# Substitutions in a nanobody designed against a NadR/Ttd14 AAA domain

The target is the NadR/Ttd14 AAA domain-containing protein from Acetonema longum.

Target sequence: MNTMRIAIAGAHGIGKSFLANQLVEQCGYPLLTGVAGKVANVMGVKTIKDMEDESIETKMAYQSLVYWEMKELELEHQSFVADRSLYDVIAYMVWYGIPAHVGMFYHELAESQPYDLIIHCPIPDGFAPPEVRNGYKGNSRHELFNGILEVLLRRSQRDKQILWLPKERDQWLSISMNAIKDMLN

Starting nanobody, numbered sequentially along the chain: QVKLEESGGGSVQAGGSLRLSCAASGHIDRILLVGWFRQVPGKEREGVARILSEPRIIWYADSVRDRFTISQDNAKNTVYLQMNSLKLEDTAIYYCTLIELLRGGESTLEAVWGQGTQVTVSS

Computed backbone of the complex, before any changes:
């Protein structure tokens, strides 16, 4: 097995991109990244804070465009490391309050084109969240989002393809590389 | 390269109807979203109606809900906006837009805009 389709799933800002870059450096697969920013730019939405202030219809269009761009990039590569999964996008749909039938449509579509491996990053020990957003302090926003994402992942038919990383972030690379090597052998 | 050609604008009395058309031509990859925006000079452009392709979702701004209908003829690559019960506040330049997913090694989104068509509603 010479091809690997890998996605890293988890809350924003917890070190997913750093792990993705480390894996790409070790494996040599293409990195799929930056989709959320590209879509925001095309739509004229400047920041994630600006997106939370947008109408539900704008949020729905944004997440749908992110989903389709990610899926197209994944279809064009036999191997890759993506710094988010299609399930992360669906978790954001739930987070933004997008109607459930939209999220269910995308969930069924994601199930028809599986990853070889989904690496789930928890909120790591010692994580200090960035500046206060909408009055929230501490990890509560990250914990809530991660809760949504974990439910989606555990309900998927991909639960046996998921590597659940521990909260010790310094172990993430070694555990991930061991899993990848085991799958290649 | 996709090009958009709007038609059907003009002047009408309040309570009247107009039908706008937007024909897409050129090399078309995958269309993800089509829609209509409008702009009153000196104000920000606002969304009027959109069709998201998959899943198929039609959206209308609250100000036009139940009066305007967006529709699509895929065989002709044309999007329509049927505008009924027109009000003075519907006076604007109406723009057709689409967002397509470009394929190949440059997979990315591109927004394409029409040149706009004037709709003027008088009392």
């Amino acid at each position: 097995m010479n091809t690997m389709r890998i996605a890293i799933a988890g809350a924003h800002g917890i070190g997913k991109s750093f792990l993705a870059n480390q894996l790409v450096e070790q494996c040599g697969y293409p990195l799929l990244t930056g989709v959320a920013g590209k879509v925001a730019n095309v739509m004229g939405v400047k920041t994630i804070k600006d997106m939370e202030d947008e109408s539900i219809e704008t949020k729905m269009a944004y997440q749908s465009l992110v989903y389709w761009e990610m899926k197209e990039l994944e279809l064009e590569h036999q191997s890759f490391v993506a710094d988010r999964s299609l399930y992360d996008v669906i978790a954001y749909m739930v987070w933004y309050g997008i109607p459930a039938h939209v999220g269910m449509f995308y969930h069924e579509l994601a199930e028809s084109q599986p990853y070889d491996l989904i690496i789930h990053c928890p909120i790591p020990d010692g994580f200090a969240p960035p500046e206060v957003r909408n009055g929230y302090k501490g990890n509560s926003r990250h914990e809530l989002f991660n809760g949504i994402l974990e439910v989606l992942l555990r309900r998927s038919q991909r639960d046996k393809q998921i590597l659940w990383l521990p909260k010790e972030r310094d172990q993430w690379l070694s555990i991930s590389m061991n899993a990848i090597k085991d799958m290649l052998n | 390269q996709v090009k958009l050609e709007e038609s059907g604008g003009g002047s009408v009395q309040a309570g009247g109807s107009l039908r706008l058309s937007c024909a897409a031509s050129g090399h078309i990859d995958r269309i993800l979203l089509v829609g209509w925006f409008r702009q009153v000079p000196g104000k920000e452009r606002e969304g009027v109606a959109r069709i998201l392709s998959e899943p198929r979702i039609i959206w209308y701004a609250d100000s036009v809900r139940d009066r305007f209908t967006i529709s699509q003829d895929n065989a002709k690559n044309t999007v329509y906006l049927q505008m009924n019960s027109l009000k003075l506040e519907d006076t604007a330049i109406y723009y057709c837009t689409l967002i397509e997913l470009l394929r190949g090694g440059e997979s990315t989104l591109e927004a394409v805009w029409g040149q706009g068509t004037q709709v003027t509603v008088s009392s």

All structures and outcomes here are computed predictions, and binding has not been measured.

## CDR2 and CDR3 against the target's helices

The first mutant, P55->L in CDR2, is expected to be a weaker binder than the starting design. Binder P55 rests against the aromatic side chains of target F105 and Y106, whereas the leucine mutant cannot be placed reliably on the target. Proline offers a compact nonpolar surface and restrains the backbone, and leucine may supply the first less well while giving up the second. P55 stays.

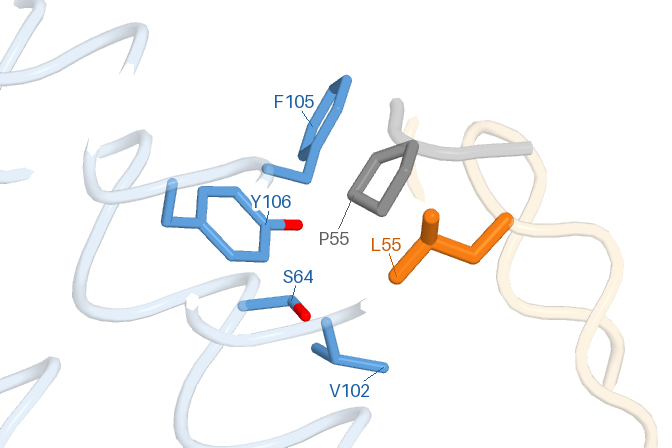
P55->L near target V102, F105 and Y106, with the old side chain in gray, the new one in orange and target residues in blue. In every panel, a dashed line is a polar contact in that particular model; the text counts only contacts that most of the models share.

In CDR3, L101->P is predicted to be strongly deleterious. Binder L101 lies against target E69 and E72, whose side chains have nonpolar stretches beneath their charged tips. With proline, the binding mode becomes uncertain. The shorter reach and constrained backbone could both disturb the loop, and the parent sequence keeps its leucine.

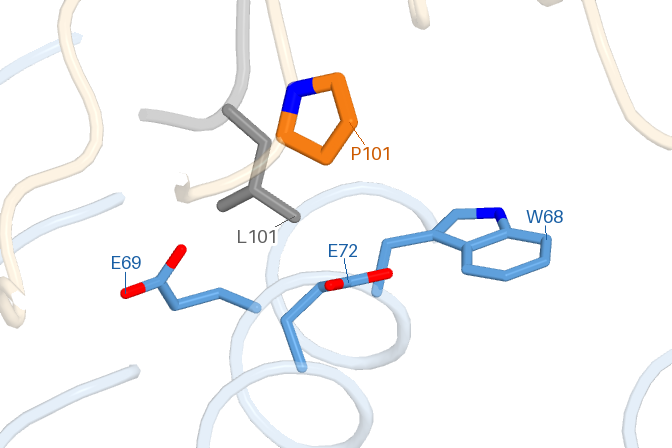
L101->P near target W68, E69 and E72.

Predicted binding is improved by L109->I, further along CDR3. The leucine contacts target V39, while the isoleucine also reaches K38, V42 and L65. Nearby, the backbone of binder S107 gains a hydrogen bond to target E76. Isoleucine branches closer to the backbone, which may suit this largely nonpolar patch in the present background, though a small adjustment of the loop could also contribute. This mutant becomes the parent sequence.

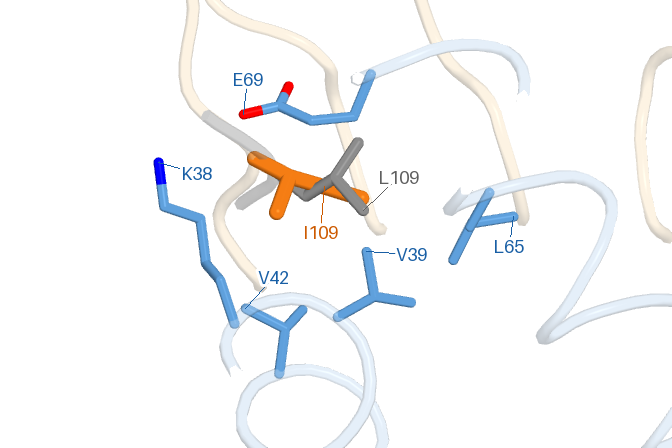
L109->I near target K38, V39, V42, L65 and E69.

The CDR3 substitution E106->G is predicted to be neutral. Binder E106 only grazes target L73 and E76. Glycine forms a backbone hydrogen bond to E76, and the backbone of binder I109 gains one to target E69. These bonds bring no net benefit, perhaps because glycine also makes the loop more flexible. The substitution is not carried forward.

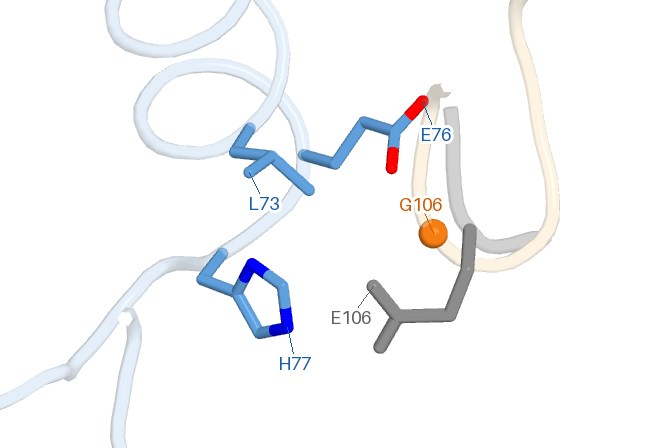
E106->G near target L73, E76 and H77.

Back in CDR2, L52->I ranks far worse than the parent sequence. Binder L52 sits against target S64, and with isoleucine there is no dependable model of the complex. The two side chains have the same size and similar hydrophobicity, so shape is the likely cause. A branch next to the backbone may crowd the loop or fit poorly against the target helix. L52 is retained.

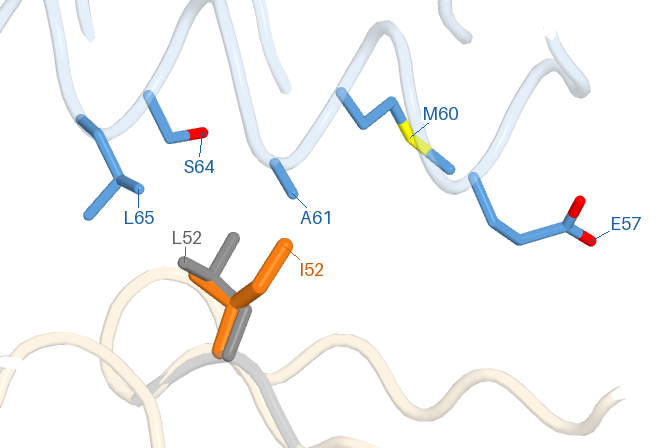
L52->I near target M60, A61, S64 and L65.

## Along CDR3

S107->R is expected to hurt binding. Binder S107 nestles against target E72 and hydrogen-bonds to target E76 through both its backbone and its side chain. Arginine might seem a natural partner for these glutamates, yet it makes no lasting contact with the target. The mutant does gain a salt bridge from binder E44 to target K46 and a backbone hydrogen bond from binder I109 to target E69, but these do not make up the difference. The site seems to suit a short polar residue, and the serine stays.

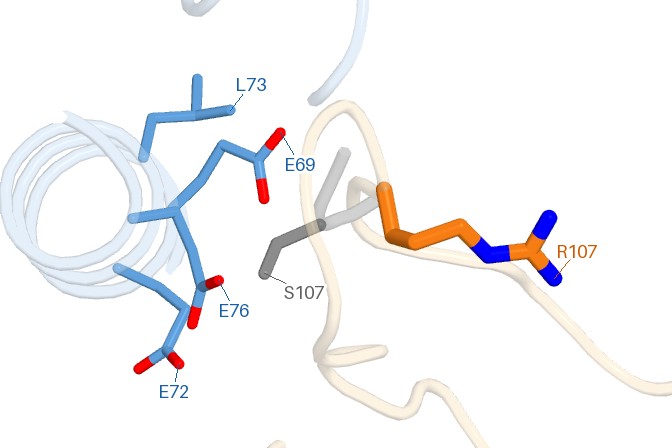
S107->R near target E69, E72, L73 and E76.

With E100->Q, predicted binding is greatly improved. Neither the glutamate nor the glutamine at binder position 100 touches the target consistently, so the contacts do not explain the result. The substitution removes a negative charge while nearly preserving shape. Since CDR3 faces target E69, E72 and E76, it may relieve longer-range repulsion, or it may favor the bound shape of the loop. The parent sequence now carries L109->I + E100->Q.

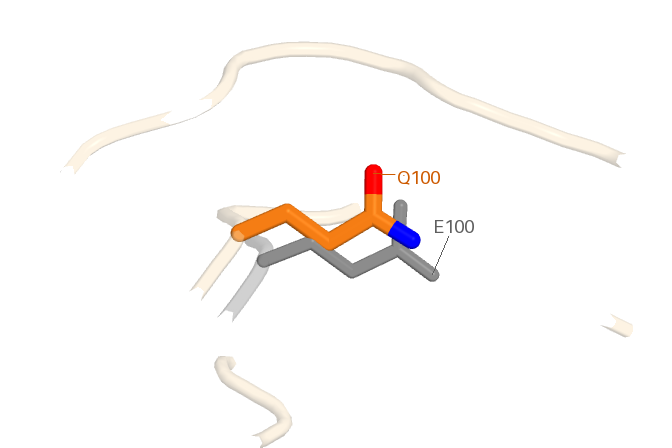
E100->Q, with no target residue close enough to be drawn.

G105->H leaves predicted binding essentially unchanged. Binder G105 merely brushes target E76, and the histidine finds no steady partner. This position apparently has room for a larger side chain, probably because it points toward solvent. The parent sequence keeps the glycine.

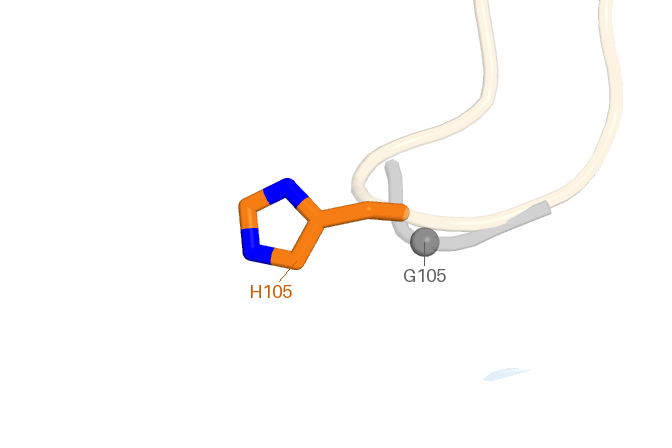
G105->H, with no target residue near enough to appear.

## The surface around target L65

In CDR1, L32->V is expected to give a much weaker binder. Binder L32 spans target L65 and W68, whereas the shorter valine keeps L65 and loses W68. Contact with the broad nonpolar face of that tryptophan is probably an important part of what leucine supplies. The substitution is dropped.

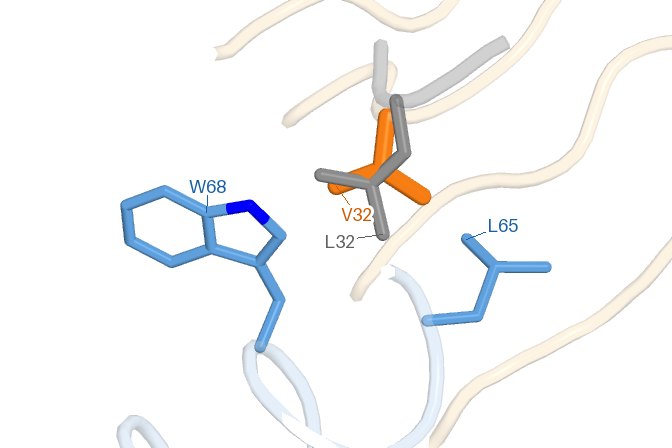
L32->V near target L65 and W68.

A larger residue at the same position, L32->F, also ranks far worse. In place of leucine's contacts with target L65 and W68, the mutant yields no trustworthy arrangement of the two proteins. Taken with valine, this suggests a closely fitted space, in which valine falls short and a rigid phenyl ring is too bulky or the wrong shape. L32 remains.

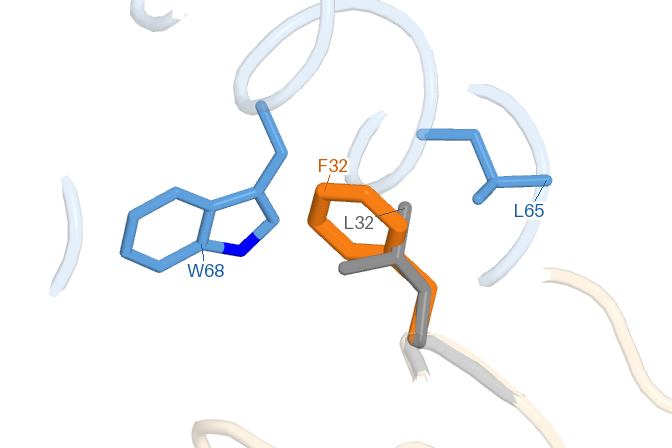
L32->F near target L65 and W68.

I109->L, which restores the original CDR3 residue, is predicted to be neutral. In the current parent sequence, binder I109 contacts target V39, V42, L65 and E69, and leucine keeps all but L65. Binder S107 gains contact with target L73, while binder T108 loses a hydrogen bond to target K38. Isoleucine's earlier advantage is therefore not seen with Q100 present, which suggests that the preference depends on the rest of the loop. The parent sequence stays as it is, with I109.

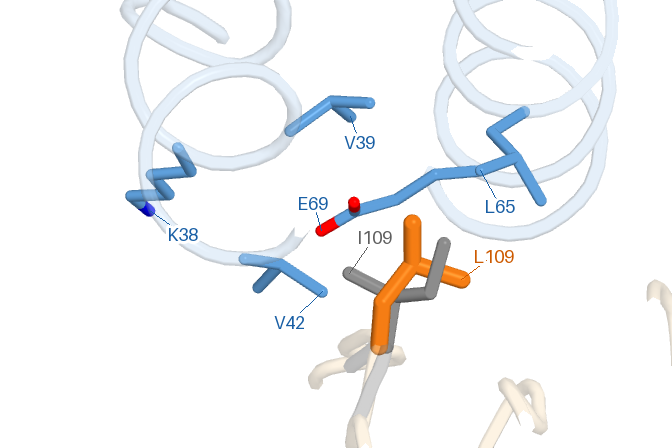
I109->L near target K38, V39, V42, L65 and E69.

## CDR2 and the flanks of CDR3

The CDR2 mutant E54->P ranks about the same as the parent sequence. Binder E54 makes backbone hydrogen bonds to target W68 and Y106 and lies against W68 and F105. Proline preserves the hydrogen bonds and the W68 contact but loses F105, while binder I57 picks up target V102. Proline has no backbone NH to donate, so its carbonyl is presumably the partner. The position of the backbone seems to matter more here than the acidic side chain. E54 is kept.

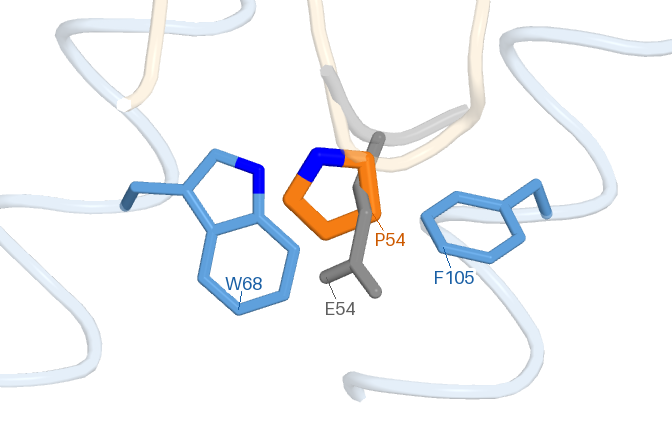
E54->P near target W68 and F105.

Predicted binding is sharply reduced by W59->K. Binder W59 hydrogen-bonds to target E57 and covers parts of E57 and M60, while the lysine mutant has no well-defined placement on the target. Lysine could in principle pair with the glutamate, but a thin, flexible chain is probably a poor replacement for a broad ring that provides both packing and a hydrogen-bond donor. The tryptophan stays.

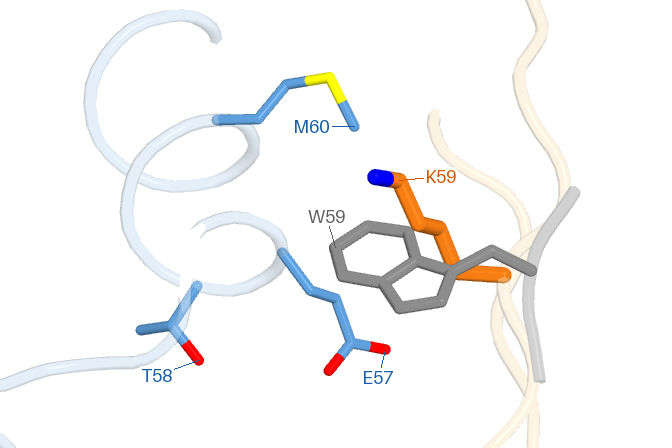
W59->K near target E57, T58 and M60, with the mutant laid onto the earlier design's pose.

Removing a whole CDR2 side chain with R50->G is expected neither to help nor to hurt. Binder R50 leans on target E57 and hydrogen-bonds to its backbone, and glycine keeps no regular contact with the target. The arginine's interactions thus appear dispensable, possibly because their benefit is offset by the cost of ordering and desolvating a long charged side chain. The parent sequence is unchanged.

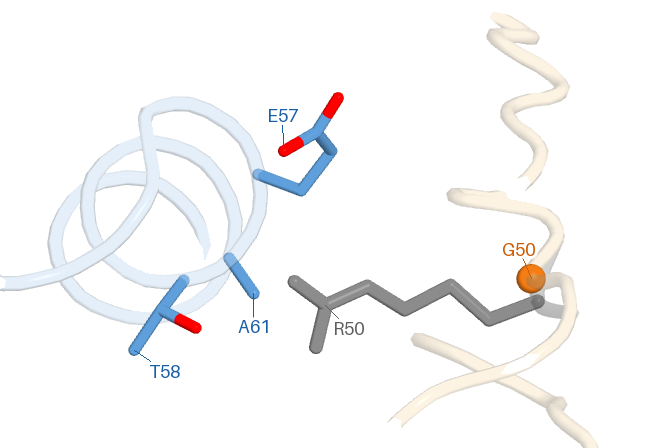
R50->G near target E57, T58 and A61.

In CDR3, S107->Q is predicted to be deleterious. Serine's contact with target E72 and its hydrogen bonds to E76 disappear, and glutamine only skims target K38 and E69. Binder R103 also loses target E72, although binder L101 gains target W68 and binder I109 gains target K38. Both the neutral glutamine and the charged arginine rank below serine, which points to length as the shared problem. A small residue probably lets the loop lie close to E76, and S107 is retained.

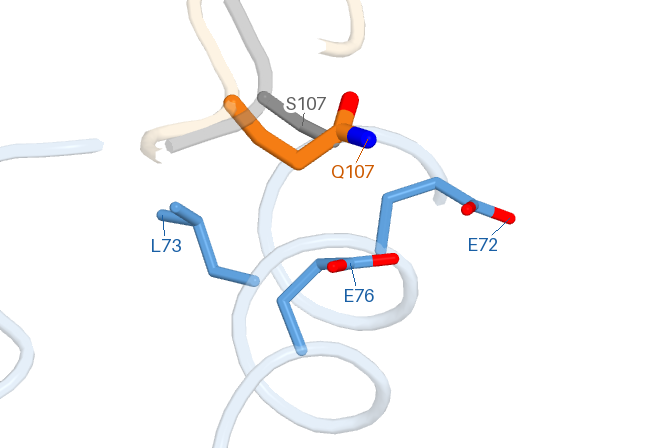
S107->Q near target E72, L73 and E76.

R50->K has little effect on predicted binding. The lysine gives up arginine's interactions with target E57 and makes only a glancing contact with target T58, while binder W59 gains contact with target A61. Arginine, lysine and glycine all rank similarly, so neither charge nor length appears important at binder position 50. The arginine stays in the parent sequence.

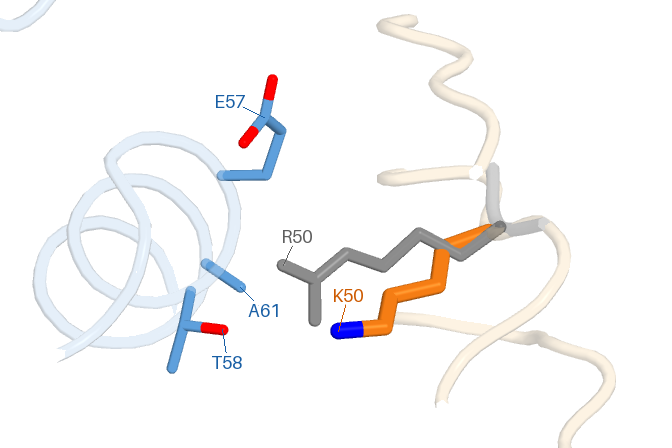
R50->K near target E57, T58 and A61.

I99->Y, near the base of CDR3, is expected to help binding. Binder I99 contacts target L65, and the tyrosine keeps that contact while extending to V42 and M43. Its neighbors adjust as well. Binder L33 now meets target A61 and L65, and binder I109 gains a backbone hydrogen bond to target E69 while losing V39 and V42. The hydrogen bond from binder T108 to target K38 is also lost. The ring probably covers this nonpolar surface more fully, taking over V42 from I109. The substitution is carried forward.

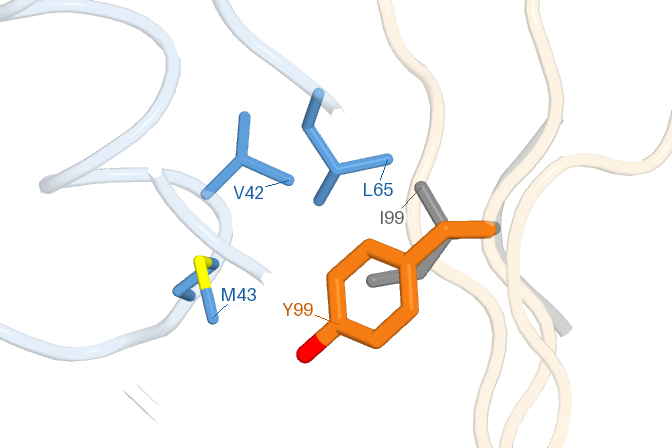
I99->Y near target V42, M43 and L65.

The best design overall combines I99->Y + E100->Q + L109->I. It ranks far better than the starting nanobody, and its interface is predicted with confidence.

Final sequence: QVKLEESGGGSVQAGGSLRLSCAASGHIDRILLVGWFRQVPGKEREGVARILSEPRIIWYADSVRDRFTISQDNAKNTVYLQMNSLKLEDTAIYYCTLYQLLRGGESTIEAVWGQGTQVTVSS

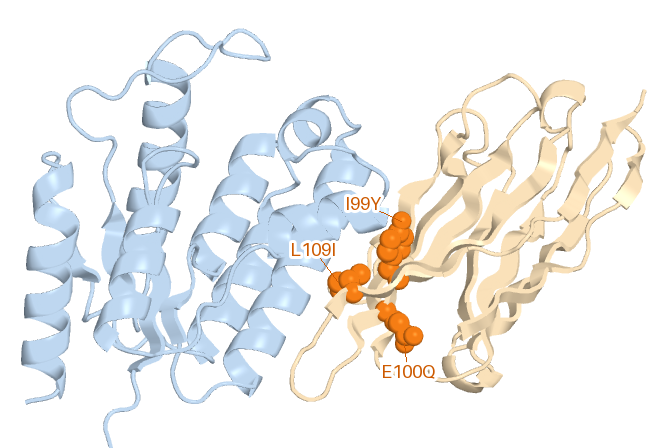
The whole final complex, with the target in pale blue, the binder in pale orange and the side chains that differ from the start as orange spheres.

## What the target wants from a binder

The predictions favor closely fitted nonpolar side chains along the target helix that carries M60, S64, L65 and W68. Binder position 32 prefers leucine against target L65 and W68, with valine and phenylalanine both strongly disfavored. Position 52 prefers leucine to isoleucine against target S64. Binder W59 supplies a broad ring over target E57 that lysine does not replace, and binder P55 suits target F105 and Y106 better than leucine does. There is room for more bulk at binder position 99, where tyrosine reaches target V42, M43 and L65.

Along the acidic stretch of target E69, E72 and E76, the predictions favor leucine over proline at binder position 101, and a small serine at 107 that hydrogen-bonds to E76. They also strongly favor neutral glutamine over glutamate at binder position 100, although it has no steady contact with the target. Binder positions 50, 54, 105 and 106 tolerate the substitutions tried, and position 109 accepts either leucine or isoleucine once Q100 is present.

The main things to avoid are changes of size or branching at the fitted leucines, proline at binder position 101, and long side chains at 107. A positive charge placed near a target glutamate is no guarantee of benefit: at both 59 and 107, the predictions prefer the uncharged residue already there.